Student: The target is the Cys-tRNA(Pro)/Cys-tRNA(Cys) deacylase YbaK from Actinomycetes: MYVDTDPRWADTAVFVEHYGRELLERSANCVVVAGRRGGETTLAACVVLSTARVDVNGVVRRQLGARKASFASMDTATGETGMEYGGITPLGLPADWPLLVDPAVVDLPYVLVGSGRRRGKLLVPGKAFAELPGAVVLKGLGVA

The starting design is a 73-residue minibinder: DEEKEFILEAMKKGYEAAKELGDEVAMRLIKKNYKKFKKSKRKSFLTKRQLDQYKFLKKKYGSFYVVFIYFFN

Predicted complex (target, then binder):
Amino acid sequence: MYVDTDPRWADTAVFVEHYGRELLERSANCVVVAGRRGGETTLAACVVLSTARVDVNGVVRRQLGARKASFASMDTATGETGMEYGGITPLGLPADWPLLVDPAVVDLPYVLVGSGRRRGKLLVPGKAFAELPGAVVLKGLGVA
Amino acid sequence: DEEKEFILEAMKKGYEAAKELGDEVAMRLIKKNYKKFKKSKRKSFLTKRQLDQYKFLKKKYGSFYVVFIYFFN
Repeated sequence: MYVDTDPRWADTAVFVEHYGRELLERSANCVVVAGRRGGETTLAACVVLSTARVDVNGVVRRQLGARKASFASMDTATGETGMEYGGITPLGLPADWPLLVDPAVVDLPYVLVGSGRRRGKLLVPGKAFAELPGAVVLKGLGVA
Repeated sequence: DEEKEFILEAMKKGYEAAKELGDEVAMRLIKKNYKKFKKSKRKSFLTKRQLDQYKFLKKKYGSFYVVFIYFFN
């Protein structure tokens, strides 16, 4: 298991040490994706469990109606969200962005996600993600 | 500091929601971080959009909570 060993602030490793590994199963990642079609680019966010990866070229691409989909660059993700890289979170994204949420996230009573900054986490009821602006619960979004 | 008090109140409501759901892991996590955050001198942890969305969802649904967890080093 890779652990971020930033000398001062290995927040995930410190978190697991203090609160236990079971919270990793309640952690979700929020990643920014870009879908492209006909010269148009659609930015969206995907929320999946930390133990899963986003099916960008399948489910996301089809959901966005895009010919091609990819993860957004770091500069695009931080610039468009106003959040720090590594801390991007579903809460506080531009309201006109599609927010794609895996059912496994919605089904958890509480989910740990980034805070929008590199420090701190949010603990959010899983069902709340389905109620954020632009939210779509999308089967097959997260793949093991 | 109004944002700090807002976050502390959100933590209290998150704790009660976790208790209602029987989620003991969330209860322990929230309680521990509440104590640490209350003693902290840190100012602000939410963006404007995050605060606006939280207030909107709380007003709309009543039982929705966002709980801020902060790690100290």

Where do they meet?

Tutor: The binder's strand pairs with the target's strand at Lys121 and Leu123. Helix 1 lies by target Tyr110, helix 2 by target Tyr19, Glu22 and Arg26, and helix 3 by target Leu91, Gly92 and Glu131. Every structure and binding outcome here is computed, and none is measured. Mutations are always in the binder, and the residues they contact are the target's.

Student: Loop serine 63, with no lasting contact, goes to isoleucine, and strand phenylalanine 68, resting on Leu122, to isoleucine. Tighter or looser binding?

Tutor: Tighter, by prediction, so this becomes the working design. Ile63 finds no stable partner and Ile68 only grazes Lys121 and Leu122. The binder shifts, bringing its Tyr65 against Pro125, but the contacts don't explain the gain.

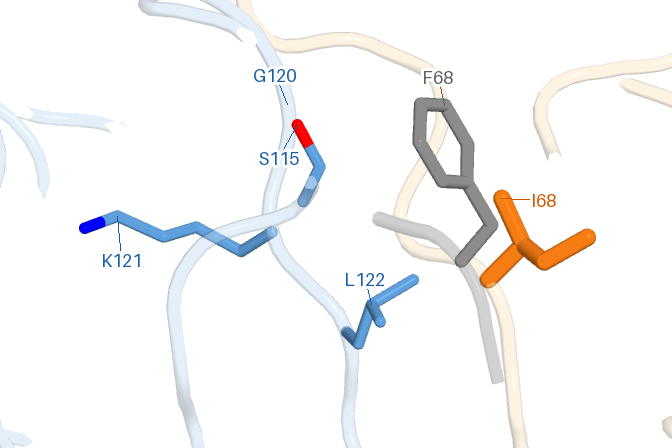
Phenylalanine 68 to isoleucine near target Lys121 and Leu122, with the old side chain gray, the new one orange and target residues blue. These views use one predicted model apiece and draw its polar contacts as dashes; only those that persist from model to model count as bonds in the text.

Student: Would changing that loop residue on Pro125, tyrosine 65 to isoleucine, tighten or loosen the grip?

Tutor: Tighten it greatly, the predictions say, and the mutation is kept. The pose moves again, and Ile65 nestles among Leu91, Leu122 and Val124. A compact, branched hydrocarbon probably fits this nonpolar patch better than a long ring with a polar tip.

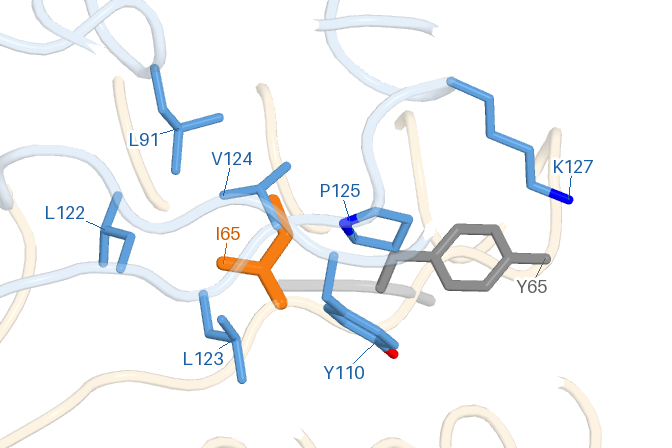
Tyrosine 65 to isoleucine, with target Leu91, Leu122, Val124 and Pro125.

Student: Phenylalanine 56 in helix 3, brushing Glu131, goes to lysine, and isoleucine 68, now against Phe15, Lys121 and Leu123, back to phenylalanine. Does binding go down?

Tutor: Yes, predicted binding goes down, so neither is kept. Lys56 has no lasting contact. Phe68 adds Tyr19, but binder Leu21, Val25 and Leu29 each lose a contact, so the larger ring may unsettle the helices, though either mutation could be responsible.

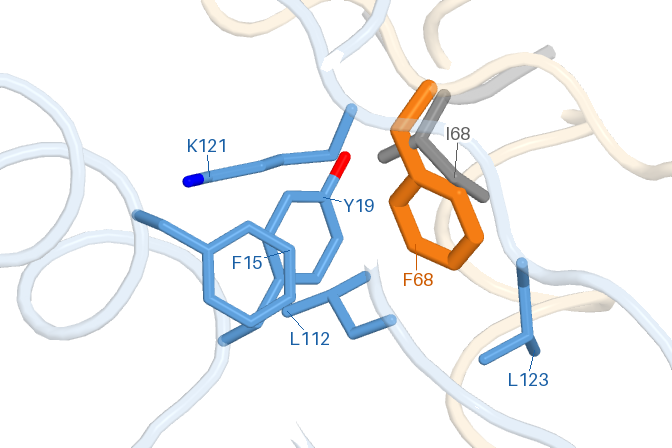
Isoleucine 68 to phenylalanine, with target Phe15, Tyr19, Lys121 and Leu123.

Student: In the loops, binder Asp23 forms a salt bridge with Arg26 and touches Pro109, while binder Ser44 has a backbone hydrogen bond to Arg117. Gain, loss or no change from aspartate 23 to arginine with serine 44 to glutamine?

Tutor: A large predicted loss, and the working design stands. Gln44 keeps the backbone bond, but Arg23 loses both partners and the binder shifts. Placing a positive charge near target Arg26 is the likely problem.

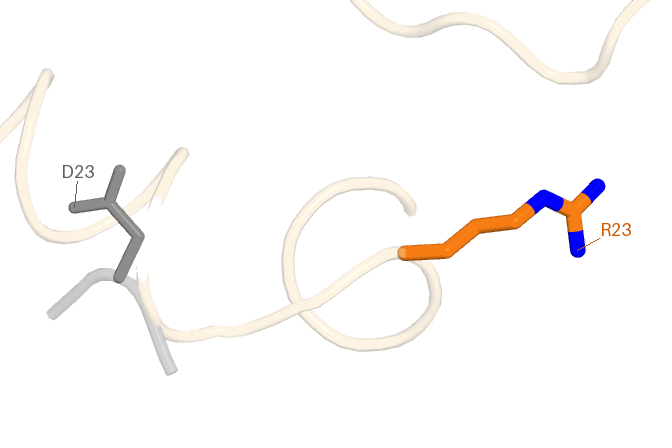
Aspartate 23 to arginine, with the old binder laid onto the new pose and no target residue near enough to draw.

Student: Characterise the outcome of aspartate 23 to phenylalanine, at that same salt bridge, with lysine 36 to isoleucine in helix 2, where the lysine hydrogen-bonds to Tyr19.

Tutor: Severely impaired binding is predicted, and both are dropped. Phe23 touches Glu22, Leu23, Arg26 and Leu123, while Ile36 lets go of Tyr19. The extra packing apparently cannot replace two polar interactions.

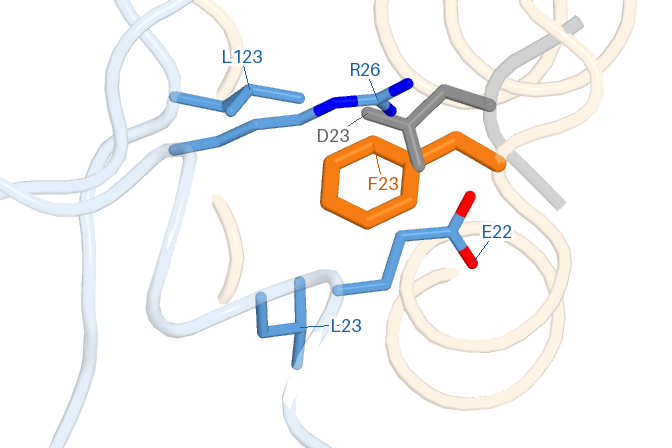
Aspartate 23 to phenylalanine, old binder overlaid on the new pose, with target Glu22, Leu23, Arg26 and Leu123.

Student: Leucine 21 in helix 1, lying on Pro109 and Tyr110, goes to tyrosine, and arginine 28 in helix 2, salt-bridged to Glu22, to isoleucine. Tighter or looser?

Tutor: Looser, as modelled, so neither stays. Tyr21 only skims Pro109, and Ile28 leans on Phe15 and Tyr19. The lost charge pair, the lost leucine packing or both could account for it.

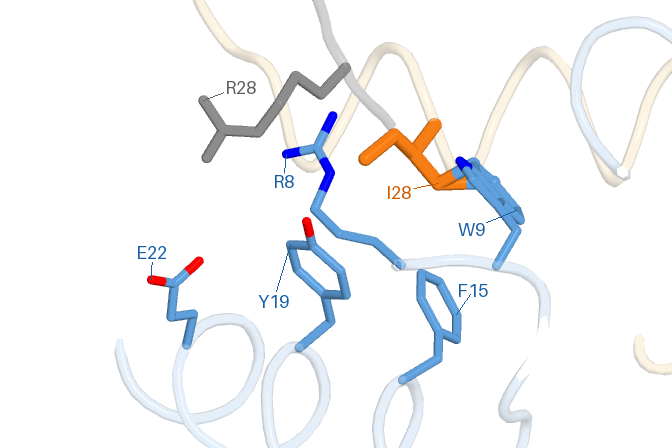
Arginine 28 to isoleucine, with target Phe15, Tyr19 and Glu22.

Student: Binder Leu57, in helix 3, sits against Glu131 and Leu132. Its Tyr70, in the tail after the strand, hydrogen-bonds to Asp11 and touches Phe15 and Arg119 through Lys121. Would leucine 57 to serine with tyrosine 70 to phenylalanine tighten or loosen the grip?

Tutor: Loosen it sharply, by prediction, and the variant is set aside. Ser57 hardly reaches the leucine's partners, and Phe70, lacking the hydroxyl that bonds to Asp11, keeps only Lys121. Both losses plausibly contribute.

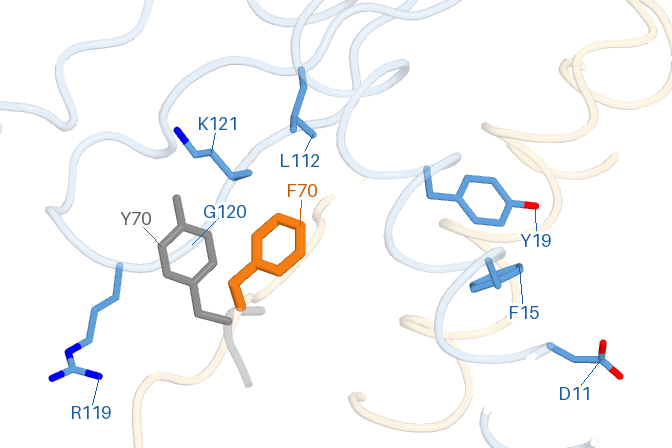
Tyrosine 70 to phenylalanine, with target Asp11, Phe15 and Lys121.

Student: Loop phenylalanine 64, with a backbone hydrogen bond to Tyr110, goes to serine, and that same tyrosine 70 to lysine. Does binding go down?

Tutor: Yes, it is expected to fall a long way, so neither is kept. Ser64 loses the bond, and Lys70 merely brushes Arg118 through Gly120. Lysine probably suits this positively charged loop poorly, though its effect isn't isolated.

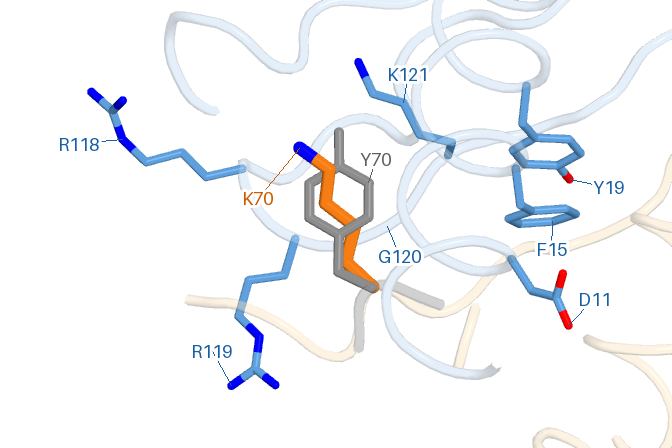
Tyrosine 70 to lysine, with target Asp11, Phe15, Arg118 and Arg119.

Student: Binder Gln50, in helix 3, hydrogen-bonds to the backbone of Leu91 and Ser115 and lies against Leu91 and Gly92. Gain, loss or no change from glutamine 50 to lysine?

Tutor: A large computed loss, so glutamine stays. Lys50 retains only the Ser115 bond, and binder Gln53 loses one to Leu93. An amide can both donate and accept hydrogen bonds, whereas lysine only donates, which may explain the poorer fit to exposed backbone.

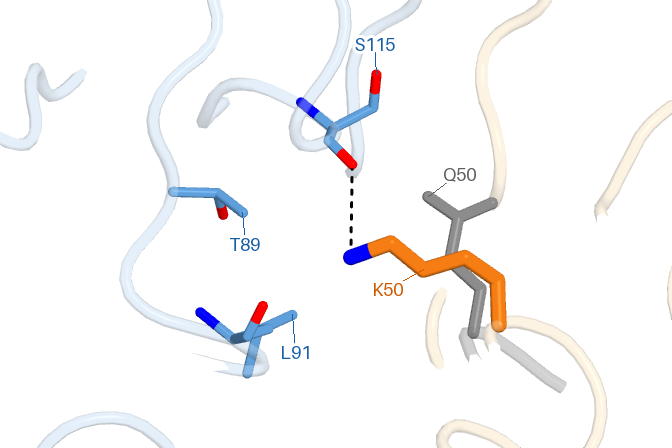
Glutamine 50 to lysine, old binder overlaid on the new pose, with target Thr89, Leu91 and Ser115.

Student: Loop phenylalanine 45, grazing Arg117, goes to leucine, and strand valine 66, paired by its backbone with Leu123, to isoleucine. Characterise the outcome.

Tutor: Strongly impaired predicted binding, and both are discarded. Leu45 still grazes Arg117, and Ile66 keeps the pairing while adding side-chain contact with Leu123. These local contacts don't explain the drop, although binder Ala18, Leu21 and Ser44 lose contacts elsewhere.

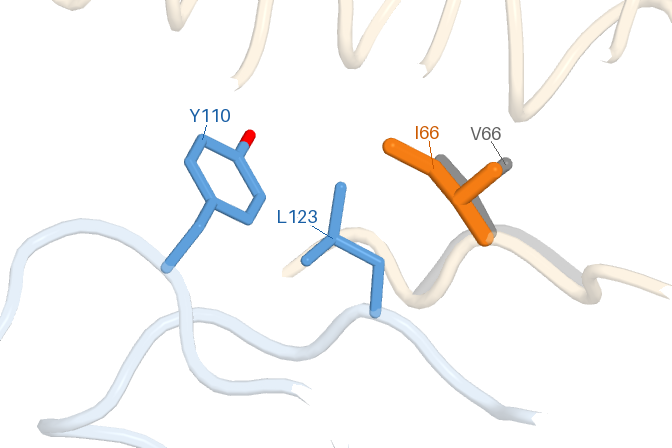
Valine 66 to isoleucine, with target Tyr110 and Leu123.

Student: Isoleucine 63, now resting on Pro125 and Ala128, goes to alanine, and tail phenylalanine 71, currently without a stable contact, to glutamate. Tighter or looser?

Tutor: Looser, the predictions say, leaving the working design unchanged. Ala63 scarcely reaches those two residues, and Glu71 finds no partner. Alanine may be too short to cover this nonpolar spot, though the glutamate could also matter.

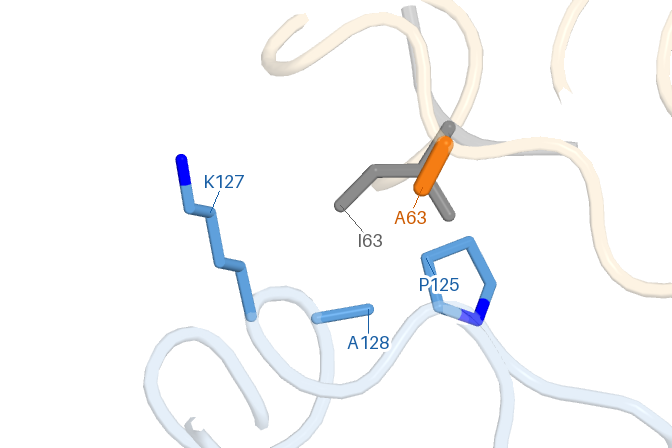
Isoleucine 63 to alanine, with target Pro125, Lys127 and Ala128.

Student: Binder Tyr61, in helix 3, lies against Glu131 and hydrogen-bonds to it. Would tyrosine 61 to asparagine tighten or loosen the grip?

Tutor: Loosen it, as modelled, so tyrosine stays. Asn61 still touches Glu131, but the hydrogen bond is gone, presumably because the shorter side chain cannot place its donor where the hydroxyl sits.

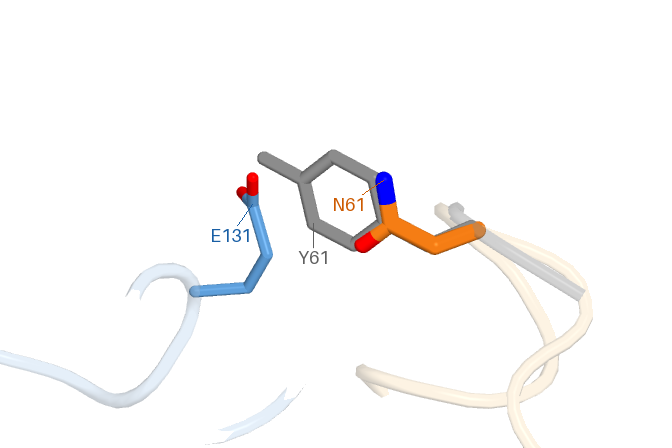
Tyrosine 61 to asparagine, with target Glu131.

Student: Binder Ala26, in helix 2, touches Tyr110. After alanine 26 to phenylalanine, does binding go down?

Tutor: Yes, computed binding goes down, and alanine is retained. The ring reaches Leu23, Arg26, Tyr110, Leu112 and Leu123, but binder Ala18 comes off Tyr110 and binder Leu29 off Leu123. The bulk seems to win contacts at its neighbours' expense.

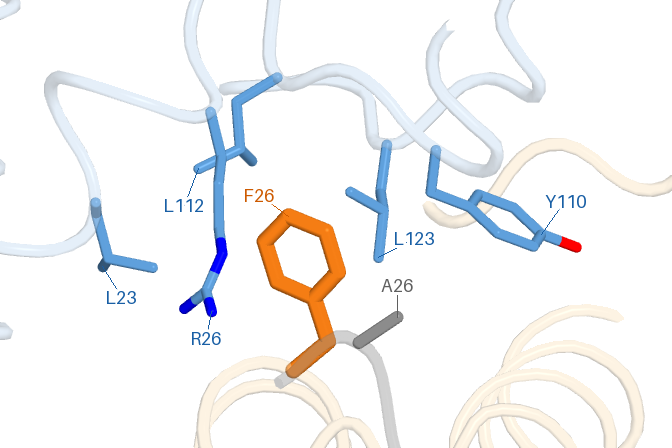
Alanine 26 to phenylalanine, with target Leu23, Arg26, Tyr110, Leu112 and Leu123.

Student: Alanine 17 in helix 1, just brushing Tyr110, goes to glutamate, and isoleucine 63, on Pro125 and Ala128, to methionine. Gain, loss or no change?

Tutor: A predicted gain, and both enter the working design. Glu17 lies against Tyr110 and hydrogen-bonds to it, while Met63 touches Lys127 and Ala128. The new bond is a plausible cause, since a carboxylate readily accepts one from tyrosine, but the mutations aren't separated.

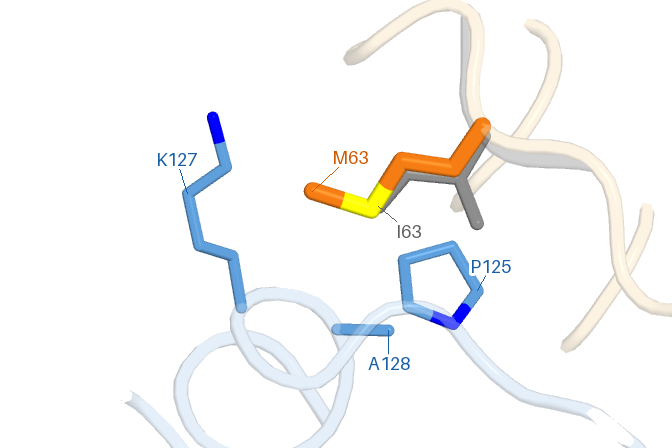
Isoleucine 63 to methionine, with target Pro125, Lys127 and Ala128.

Student: In helix 3, binder Gln53 bonds to the backbone of Gly92 and Leu93 and touches Pro133, and binder Leu57 meets Glu131 and Leu132. Characterise the outcome of glutamine 53 to phenylalanine with leucine 57 to glutamine.

Tutor: Greatly impaired binding is expected, so neither is carried forward. The pose changes, Phe53 meets Leu91, Gly92 and Leu132 without hydrogen bonds, and Gln57 only skims Leu132 and Pro133. Swapping the polar and nonpolar positions probably mismatches both.

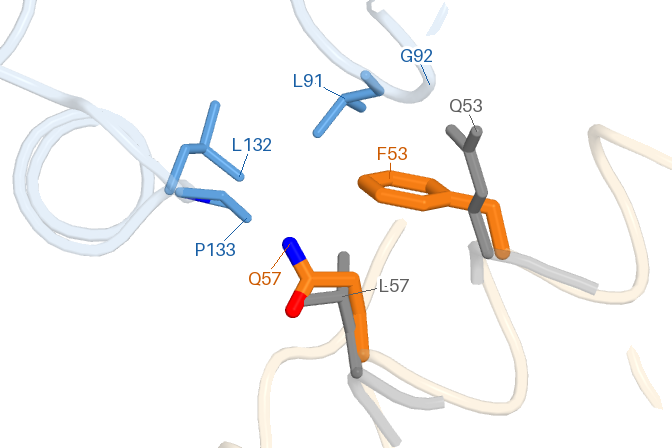
Glutamine 53 to phenylalanine and leucine 57 to glutamine, old binder overlaid on the new pose, with target Leu91, Gly92, Leu132 and Pro133.

Student: Asparagine 33 in helix 2, with no lasting contact, goes to phenylalanine, and that same leucine 57 to isoleucine. Tighter or looser?

Tutor: Looser, by prediction, and both are dropped. Phe33 gains Phe15 and Tyr19, and Ile57 keeps Glu131 and Leu132, so their own contacts offer no clear explanation.

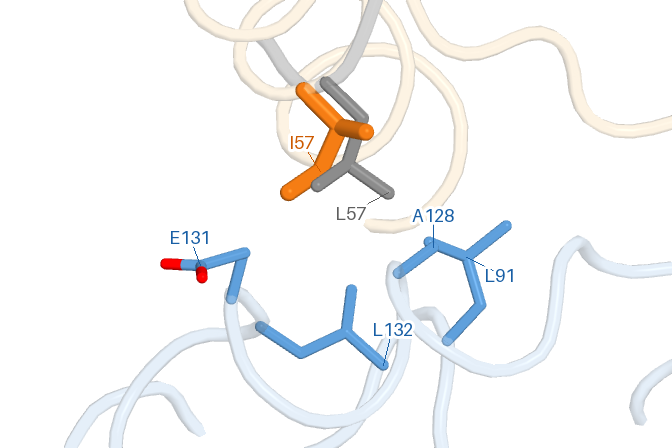
Leucine 57 to isoleucine, with target Leu91, Ala128, Glu131 and Leu132.

Student: Glycine 14 in helix 1, without a stable contact, goes to methionine, and methionine 63, on Lys127 and Ala128, back to isoleucine. Would that tighten or loosen the grip?

Tutor: Tighten it, the predictions say, making this the working design. Met14 reaches Tyr110, Leu123 and Pro125, and Ile63 returns to Pro125 and Ala128. The flexible methionine probably fills nonpolar space that glycine leaves empty, though the reversal at 63 may contribute.

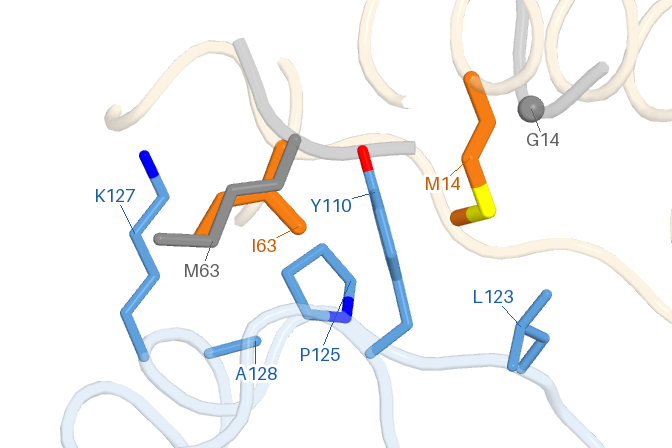
Methionine 63 to isoleucine and glycine 14 to methionine, with target Tyr110, Leu123, Pro125 and Ala128.

Student: Binder Glu17 hydrogen-bonds to Tyr110, and its terminal Asn73 now bonds to Lys121 and the backbone of Gly86, Arg117, Arg118 and Gly120. After glutamate 17 to methionine and asparagine 73 to aspartate, does binding go down?

Tutor: Yes, modelled binding goes down, so neither stays. Met17 touches Tyr110 without the bond, and Asp73 holds nothing steadily despite the target loop's positive charge. Aspartate's side chain cannot donate to backbone carbonyls, which may be part of the cost.

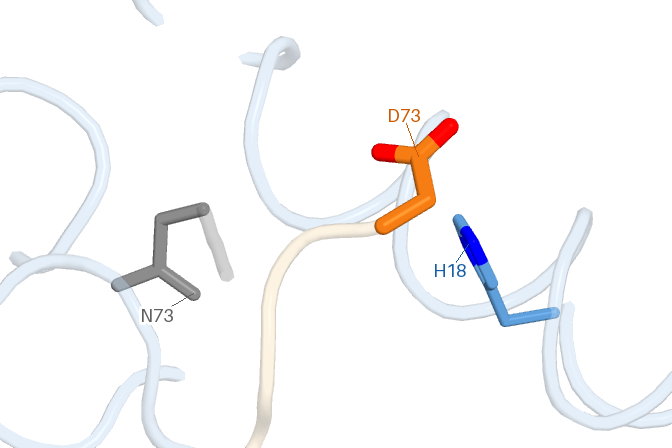
Asparagine 73 to aspartate, old binder overlaid on the new pose, with target His18.

Student: Phenylalanine 64, now only grazing Leu123 and Pro125, goes to valine, and phenylalanine 71, now settled among Tyr19, Leu23, Leu112, Gly120 and Lys121, to methionine. Gain, loss or no change?

Tutor: A predicted loss, and neither is kept. Val64 skims Pro125, Met71 hardly reaches Leu23, and binder Phe72 and Asn73 lose contacts too. That suggests the ring at 71 helps anchor the tail in this pose.

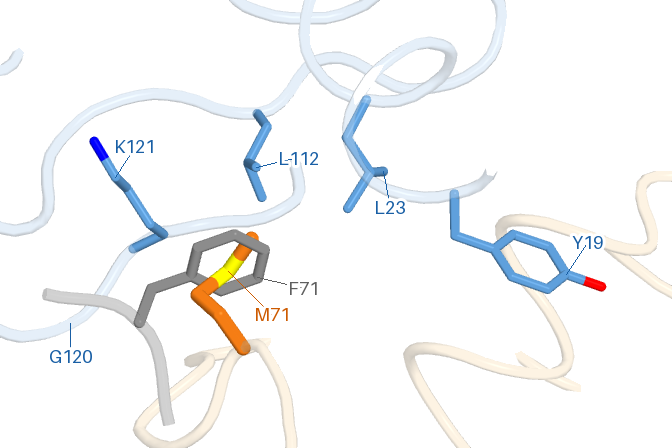
Phenylalanine 71 to methionine, with target Tyr19, Leu23, Leu112, Gly120 and Lys121.

Student: Which design is best overall?

Tutor: The working design, carrying glycine 14 to methionine, alanine 17 to glutamate, and serine 63, tyrosine 65 and phenylalanine 68 each to isoleucine. It is predicted to bind far better than the start, with a confidently modelled interface: DEEKEFILEAMKKMYEEAKELGDEVAMRLIKKNYKKFKKSKRKSFLTKRQLDQYKFLKKKYGIFIVVIIYFFN

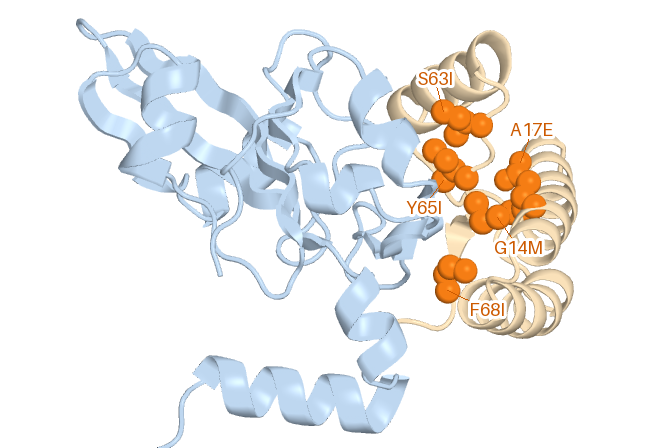
The whole final complex, target pale blue and binder pale orange, with side chains that differ from the start as orange spheres.

Student: What does this target want from a binder?

Tutor: The predictions favor a strand whose positions 66 and 68 pair with target Leu123 and Lys121, surrounded by well-fitted nonpolar side chains. Binder Ile65 has the clearest support, while its Met14, Leu57, Ile63, Ile68 and Phe71 are backed only by paired mutations.

They also favor specific polar partners: binder Gln50 and Gln53 for the target's backbone around Gly92, Tyr61 for target Glu131, Glu17 for target Tyr110, Asp23 and Arg28 for target Arg26 and Glu22, and Asn73 for the arginine-rich loop. Of these, only Gln50 and Tyr61 are tested alone. Both variants replacing binder Tyr70 fare much worse, though it is not among the final contacts.

They disfavor bulk at binder position 26, shorter side chains at 57, 61 and 63, and trading salt bridges or hydrogen bonds for nonpolar contact, even when the new residue touches more of the target.